Designing a minibinder against a YopX domain protein

The surface that the binder covers on this target, a YopX protein domain-containing protein from Bacillota, is made mostly of strands and loops. It includes several phenylalanines and tyrosines, a scattering of asparagines and a loop with a pair of aspartates. The binder is a helical miniprotein of 82 residues.

Target sequence: MKPKKGMYVRFKGNNGTQYIGKIVNINEFRELFFKYAVQVNWCDDYVFIGDHKIVSKPSFNLIDLIEVGDYVNGQQVKQISKGDGYYYLFNDCYDGITLHIIAGKDVDGYTKPIESIVTKEQFETMKYVVERDK

Starting binder sequence: MSKSRDDRERERERRYERAQGYQRAMDRILEENGLTEEEQLEIYDEVDKELVRRNPGYTVNTPRDPEVFYEKFLELLDEYLQ

Folding the sequences together gives this model.
Amino acid sequence: MKPKKGMYVRFKGNNGTQYIGKIVNINEFRELFFKYAVQVNWCDDYVFIGDHKIVSKPSFNLIDLIEVGDYVNGQQVKQISKGDGYYYLFNDCYDGITLHIIAGKDVDGYTKPIESIVTKEQFETMKYVVERDK
Amino acid sequence: MSKSRDDRERERERRYERAQGYQRAMDRILEENGLTEEEQLEIYDEVDKELVRRNPGYTVNTPRDPEVFYEKFLELLDEYLQ
Repeated sequence: MKPKKGMYVRFKGNNGTQYIGKIVNINEFRELFFKYAVQVNWCDDYVFIGDHKIVSKPSFNLIDLIEVGDYVNGQQVKQISKGDGYYYLFNDCYDGITLHIIAGKDVDGYTKPIESIVTKEQFETMKYVVERDK
Repeated sequence: MSKSRDDRERERERRYERAQGYQRAMDRILEENGLTEEEQLEIYDEVDKELVRRNPGYTVNTPRDPEVFYEKFLELLDEYLQ
């Protein structure tokens, strides 16, 4: 399916970090590199990308862009369960066995909506690694 | 504080339109020189790499500095065509 205005997209920035944003415009000119204008939360201006920067199929549903390892609602996604009309994102509990619901939706509505996403690539780029002695 | 969300949005849209002008000019120059799609993408990617090298905070392409991108584009294209 061709990307459309209003779809969410997971894309690579110039440094290889992956971001999620919303396609707000598609240029009709012959522009291989700047075809899509994408709205993100961390920049007041739109971001320009071409097809070659898109890493997975764009979607109107954010759940389709989330990967194991991403941070959703401040917690790392360890497991994804989804099907017709439902999805659940899980982290594990302190015991390492019990799954904790980070976000979810089913036929009765949201258990907890997706409110924030940090891709695993964004996390790796932004984290401060504490140097160990020696 | 009438210089609010509406004024900022109009300024953002003006920046966006100006940047599109540079983008159309670059695409036209590449097409007029008969470059393949692969060659065109490679030149743009080399501009991105050079701009990241000069400024590690250059993580995405935006309408903020279209002239900087355009000037580097012309330099790298000239080198490629030699």

All structures and binding effects here are model predictions, and experiments could show something different. Each mutant is made from the running best, initially the starting design, and compared with it. Mutations are always in the binder, and residues belong to the binder unless called the target's.

Would E37V disrupt binding to the target? Yes, binding is predicted to be severely disrupted. E37, in helix 2, rests against target L32. With valine there, the complex cannot be modelled reliably, so no new contacts explain the loss. Valine's branched side chain is poorly suited to helices, which may contribute. The starting design remains the running best.

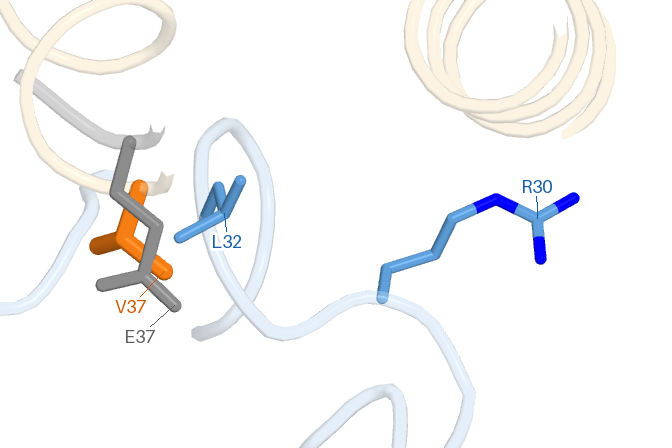
E37V beside target R30 and L32, with the old side chain gray, the new one orange and target residues blue. These views use one predicted model apiece and draw its polar contacts as dashes; only those that persist from model to model count as bonds in the text.

Verdict on Y44W/P63Q? Strongly detrimental to predicted binding. In helix 2, W44 meets target F33 and F34 as the tyrosine does. In helix 3, Q63 keeps proline's contact with target F48 but loses target D45, while R12 and R15 lose their salt bridges to target D44. Either larger side chain might shift the binder against the acidic loop, and neither is kept.

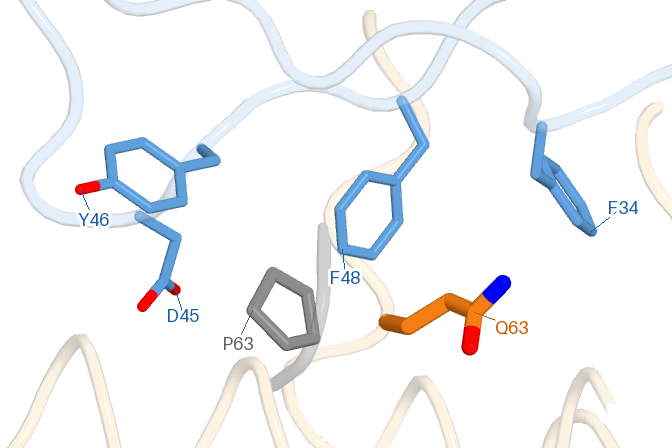
P63Q with target F34, D45, Y46 and F48.

What happens to binding if we go with D6S/P63A? It is predicted to improve. Position 6 has no steady target contact before or after. A63 gives up proline's contact with target D45, stays against target F48 and gains a backbone hydrogen bond with target Y46. Alanine has the backbone NH that proline lacks, a plausible source of the gain, although D6S may also contribute. This mutant becomes the running best.

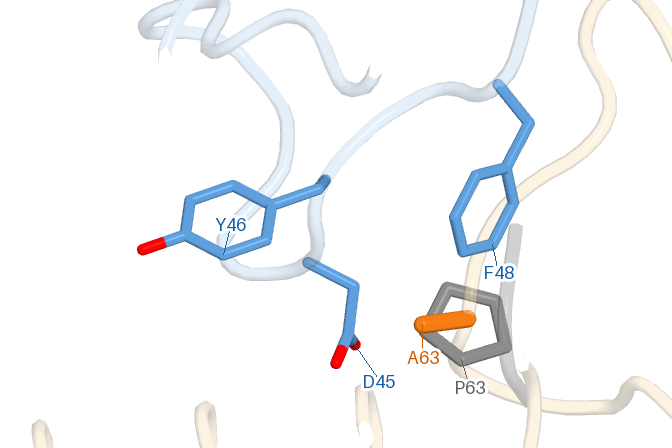
P63A with target D45, Y46 and F48.

Would Q23R/D48N disrupt binding? Yes, modelled binding is weaker. Q23, in helix 1, lies against target F34 and F48, whereas arginine trades target F48 for target N27. In helix 2, N48 adds a hydrogen bond to target N14 but, being uncharged, loses aspartate's salt bridge to target K53. Either loss could outweigh the new contacts, and both mutations are dropped.

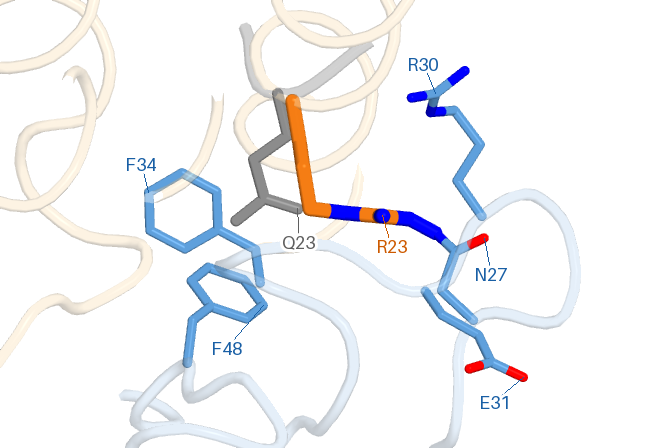
Q23R with target N27, R30, E31, F34 and F48.

Verdict on R12K/Q23I? Beneficial, according to the prediction. I23 keeps glutamine's contacts with target F34 and F48 and adds target F29 and E31, suggesting that a hydrophobic side chain suits this largely aromatic patch. Earlier in helix 1, K12 replaces arginine's salt bridge to target D44 with hydrogen bonds to that residue's backbone and to target Q39. The credit cannot be divided, and both mutations enter the running best.

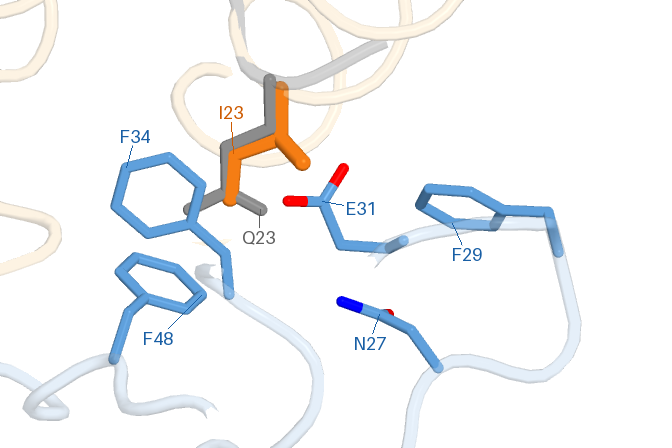
Q23I with target N27, F29, E31, F34 and F48.

What happens if we go with K49E? Nothing really; predicted binding is roughly unchanged. Neither lysine nor glutamate at this helix 2 position makes lasting contact with the target, which probably explains why the charge can be reversed. The running best keeps K49.

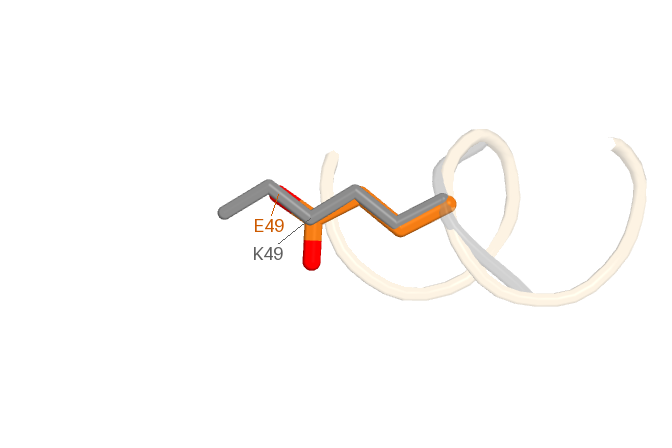
K49E, with no target residue near enough to be drawn.

Would D27A disrupt binding? No, it looks undisturbed in the model. D27, in helix 1, forms a salt bridge with target R30 but also sits near the like charge of target E31. Alanine only grazes them, so removing an attraction and a repulsion together may even out. N61 also loses its hydrogen bond to target N14. The mutation is not carried forward.

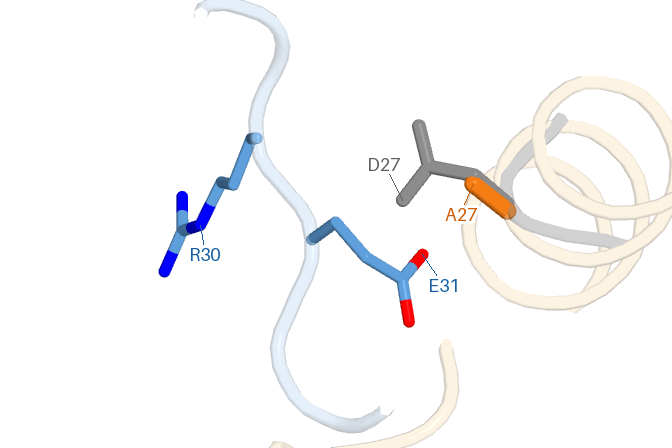
D27A with target R30 and E31.

Verdict on D48W/Y58F? Highly detrimental in the prediction. W48 still touches target N14 and F33 but cannot form the salt bridge to target K53. In the binder's loop, Y58 only brushes target N14, while F58 makes a backbone hydrogen bond to it. Elsewhere I23, N61 and F69 lose contact with target F29, F34 and F33, respectively. Tryptophan's bulk and missing charge are plausible causes, though Y58F is not excluded. Both are discarded.

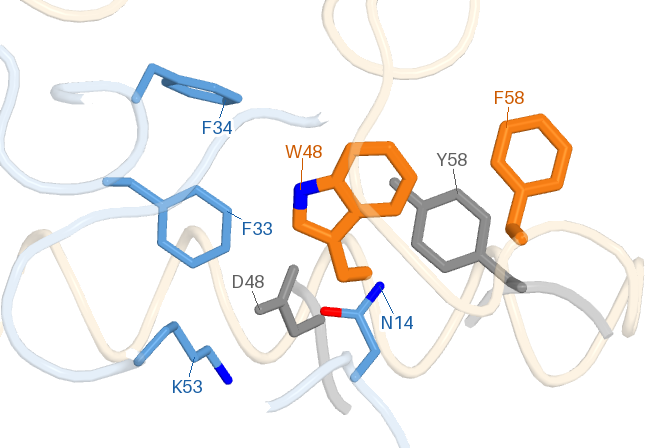
D48W and Y58F with target N14, F33, F34 and K53.

What happens to binding with Y16W/Q40P? It is predicted to get much weaker. In helix 1, W16 still covers target A37, Y46 and F48 but lacks tyrosine's hydrogen bond to target N25. Q40 has only a glancing contact with target L32, and proline has no steady one. Proline may also distort helix 2, which would fit nearby E37 losing its hold on target L32. Either mutation could be responsible, and the running best stands.

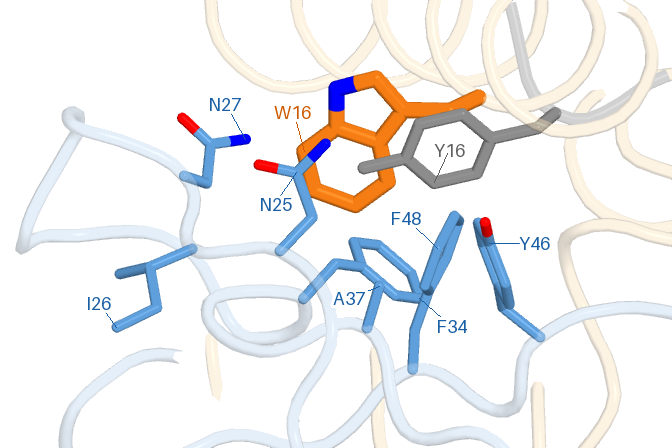
Y16W with target residues including N25, N27, A37, Y46 and F48.

Would E13K/T62H disrupt binding? Yes, computed binding falls sharply. In helix 1, K13 loses glutamate's hydrogen bond to target Y46. In the loop, T62 skims the target from C43 to F48, whereas the larger histidine leans on target F34. Meanwhile I23 and R24 lose target F29, and the salt bridge to target K53 passes from binder D48 to binder D45. The interface seems to shift, though either mutation could be the cause. Neither is kept.

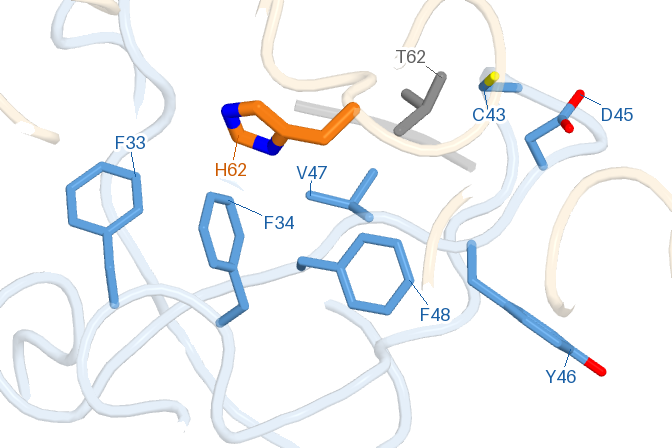
T62H with target residues including F34, D45, Y46 and F48.

Verdict on K12L? Very detrimental to modelled binding. Leucine keeps the contact with target Y46, but its side chain cannot make lysine's hydrogen bonds to target Q39 and the target D44 backbone. Nearby, E13 loses its hydrogen bond to target Y46, and R15 its salt bridge to target D44. A long, positive side chain, whether lysine or the original arginine, probably suits this acidic loop better than a hydrocarbon. K12 stays.

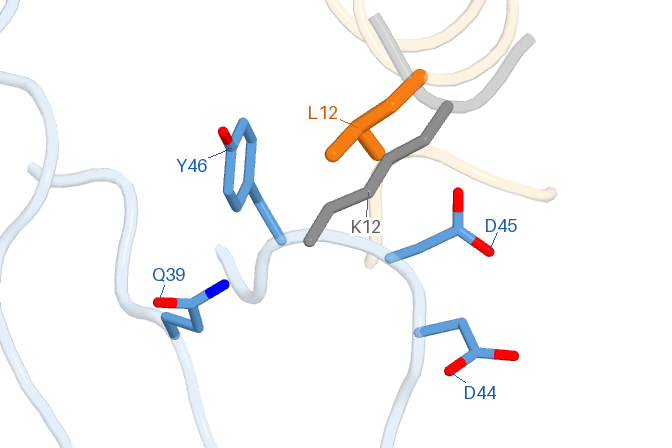
K12L with target Q39, D44, D45 and Y46.

What happens if we go with L41I/R64E? Predicted binding gets weaker. In helix 2, both leucine and isoleucine touch target L32. In helix 3, R64E replaces a salt bridge to target D45 with a negative charge close to that aspartate. Repulsion is the more evident explanation, although L41I is not tested alone. The running best is unchanged.

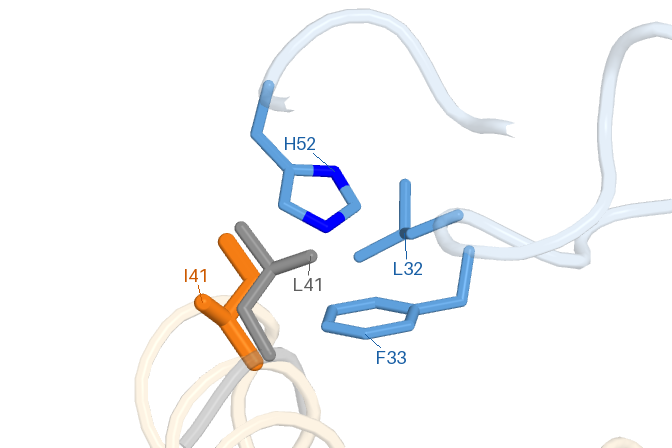
L41I with target L32, F33 and H52.

Would N61G disrupt binding? Yes, the predicted loss is large. From the binder's loop, N61 hydrogen-bonds to target N14, touches target F34 and pairs its backbone with that of target F48. Glycine retains only faint contact with target V47 and F48, and neighbouring V60 loses target Y19. Removing the side chain and adding flexibility probably unsettles the loop, so even the backbone bond goes. N61 stays.

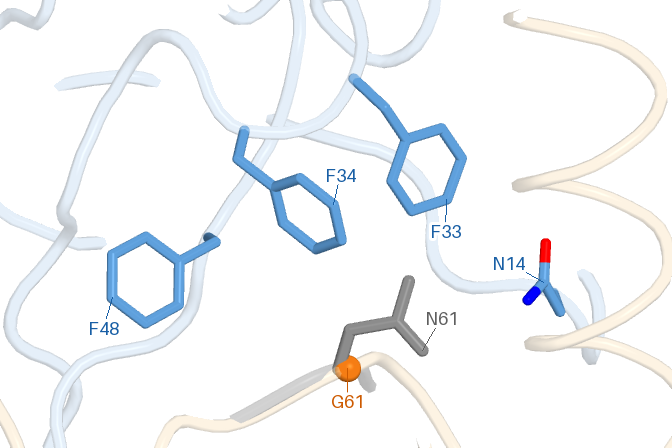
N61G with target N14, F33, F34 and F48.

Verdict on Y44M/T62W? Strongly detrimental, as computed. M44 keeps target F33 but loses tyrosine's contact with target F34. W62 presses on target F34 and F48 in place of threonine's light contacts, while T59 loses its backbone bond with target N14 and V60 loses target Y19. As with T62H, bulk may displace the loop, but both cases involve a second mutation. This pair is set aside.

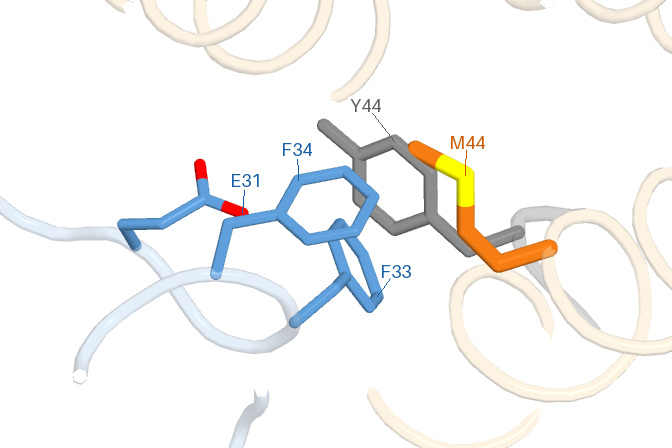
Y44M with target E31, F33 and F34.

What happens to binding if we go with P66M? It improves in the prediction. P66, in helix 3, has no steady target contact, whereas methionine reaches target F34 and F48. Its flexible, hydrophobic side chain probably helps to bury those rings. Contacts at the acidic loop also rearrange: K12 loses its hydrogen bonds and meets target D45, while R15 bonds to the backbone of target D44. P66M joins the running best.

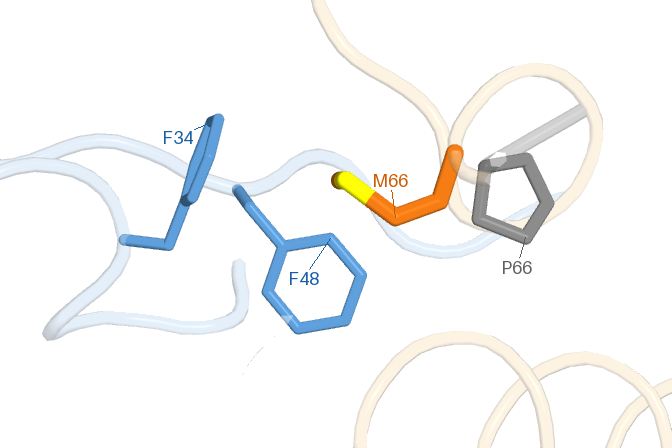
P66M with target F34 and F48.

Would E13Y/R15H disrupt binding? No, predicted binding looks undisturbed. E13 now only grazes target Y46, but R15 has a salt bridge to target D45 and a hydrogen bond to the target D44 backbone. Neither replacement holds a steady contact. There may be compensation, since K12 gains contact with target D44 and D27 a salt bridge to target R30. The running best keeps E13 and R15.

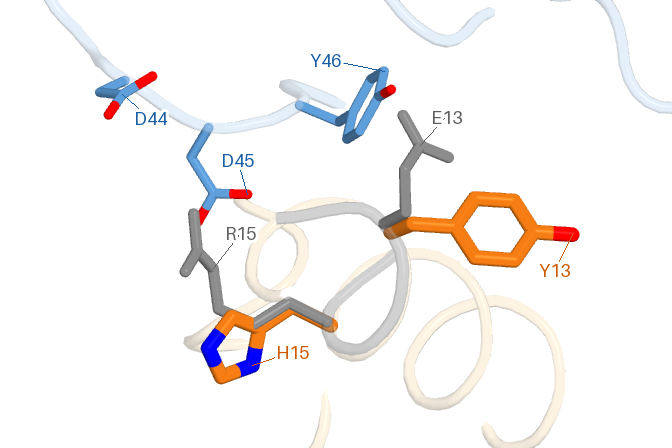
R15H and E13Y with target D44, D45 and Y46.

Verdict on Y44H? Neutral for modelled binding. Histidine lies against target F33 and F34 just as tyrosine does, suggesting that a smaller ring can serve and that the hydroxyl is dispensable. The running best retains Y44.

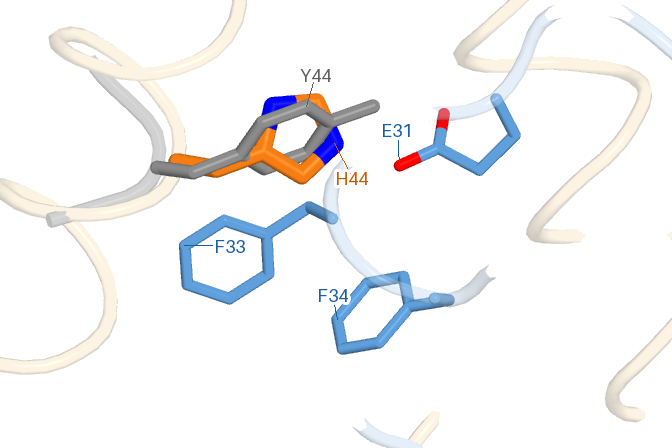
Y44H with target E31, F33 and F34.

What happens with R15N/E37K? Computed binding stays about the same. N15 gives up arginine's bonds to the acidic loop and scarcely reaches target D45. K37 stays against target L32 and swaps glutamate's salt bridge to target R30 for one to target E31. With both charges available on this target loop, a long side chain of either sign may fit where the short, branched valine does not. Neither mutation is adopted.

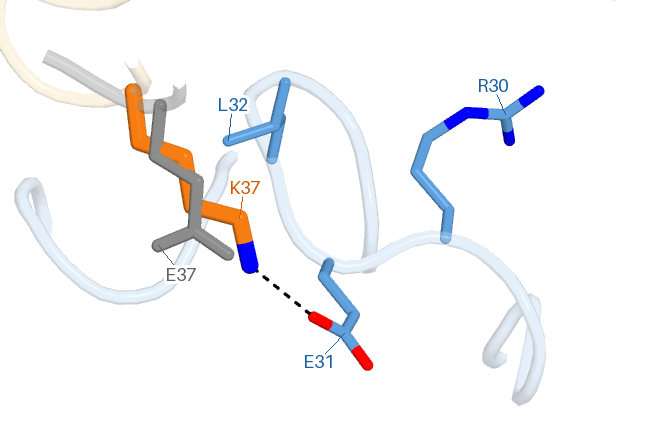
E37K with target R30, E31 and L32.

Would D27A disrupt binding now that M66 is present? No, it is again predicted to be roughly unchanged. Here D27 touches target F29 and lies near the negative charge of target E31. Alanine keeps the contact and removes the like charge, so that repulsion appears to cost little. D27 stays.

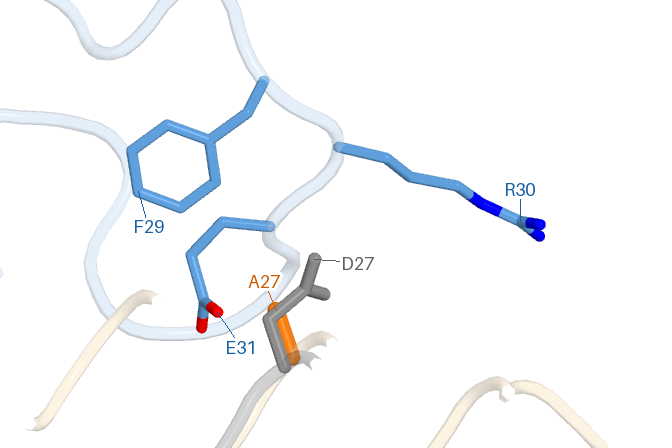
D27A with target F29, R30 and E31.

The best design overall carries D6S/R12K/Q23I/P63A/P66M. It is predicted to bind far better than the start, and its interface is modelled with confidence.

Final binder sequence: MSKSRSDREREKERRYERAQGYIRAMDRILEENGLTEEEQLEIYDEVDKELVRRNPGYTVNTARDMEVFYEKFLELLDEYLQ

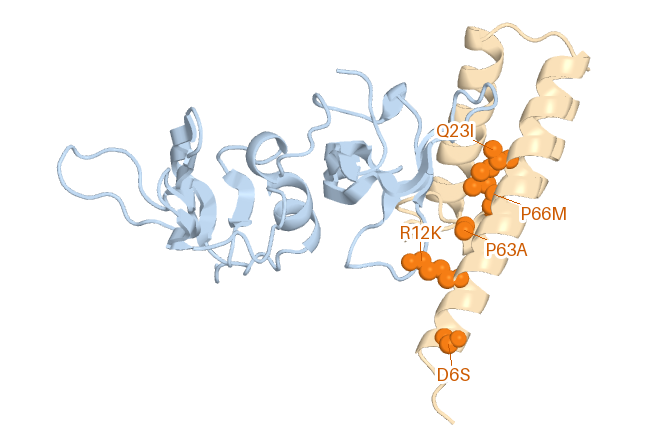
The whole final complex, with the target pale blue, the binder pale orange and side chains that differ from the start as orange spheres.

Against this target, the predictions favor hydrophobic cover for target F34 and F48, supplied by A19, I23, M26, Y44, M66 and F69. Methionine at 66 is the one gain traced to a single mutation. Isoleucine at 23 and alanine at 63, whose backbone bonds to target Y46, each arrive with a partner. Position 44 accepts tyrosine or histidine, while tryptophan and methionine appear only in pairs that fare much worse.

Around that centre, the predictions favor matched polar groups: a long, positive side chain at 12 by the acidic loop, and asparagine at 61 in a loop whose backbone pairs with target N14 and F48. Less directly, paired mutations support arginine at 64 opposite target D45, aspartate at 48 opposite target K53, tyrosine at 16 and a long, charged residue at 37. Positions 15, 27 and 49 tolerate the changes tried.

The clearest things to avoid for predicted binding are leucine at 12, valine at 37 and glycine at 61. Bulky rings at 48 or 62, proline within helix 2 and a negative charge at 64 are probably best avoided too.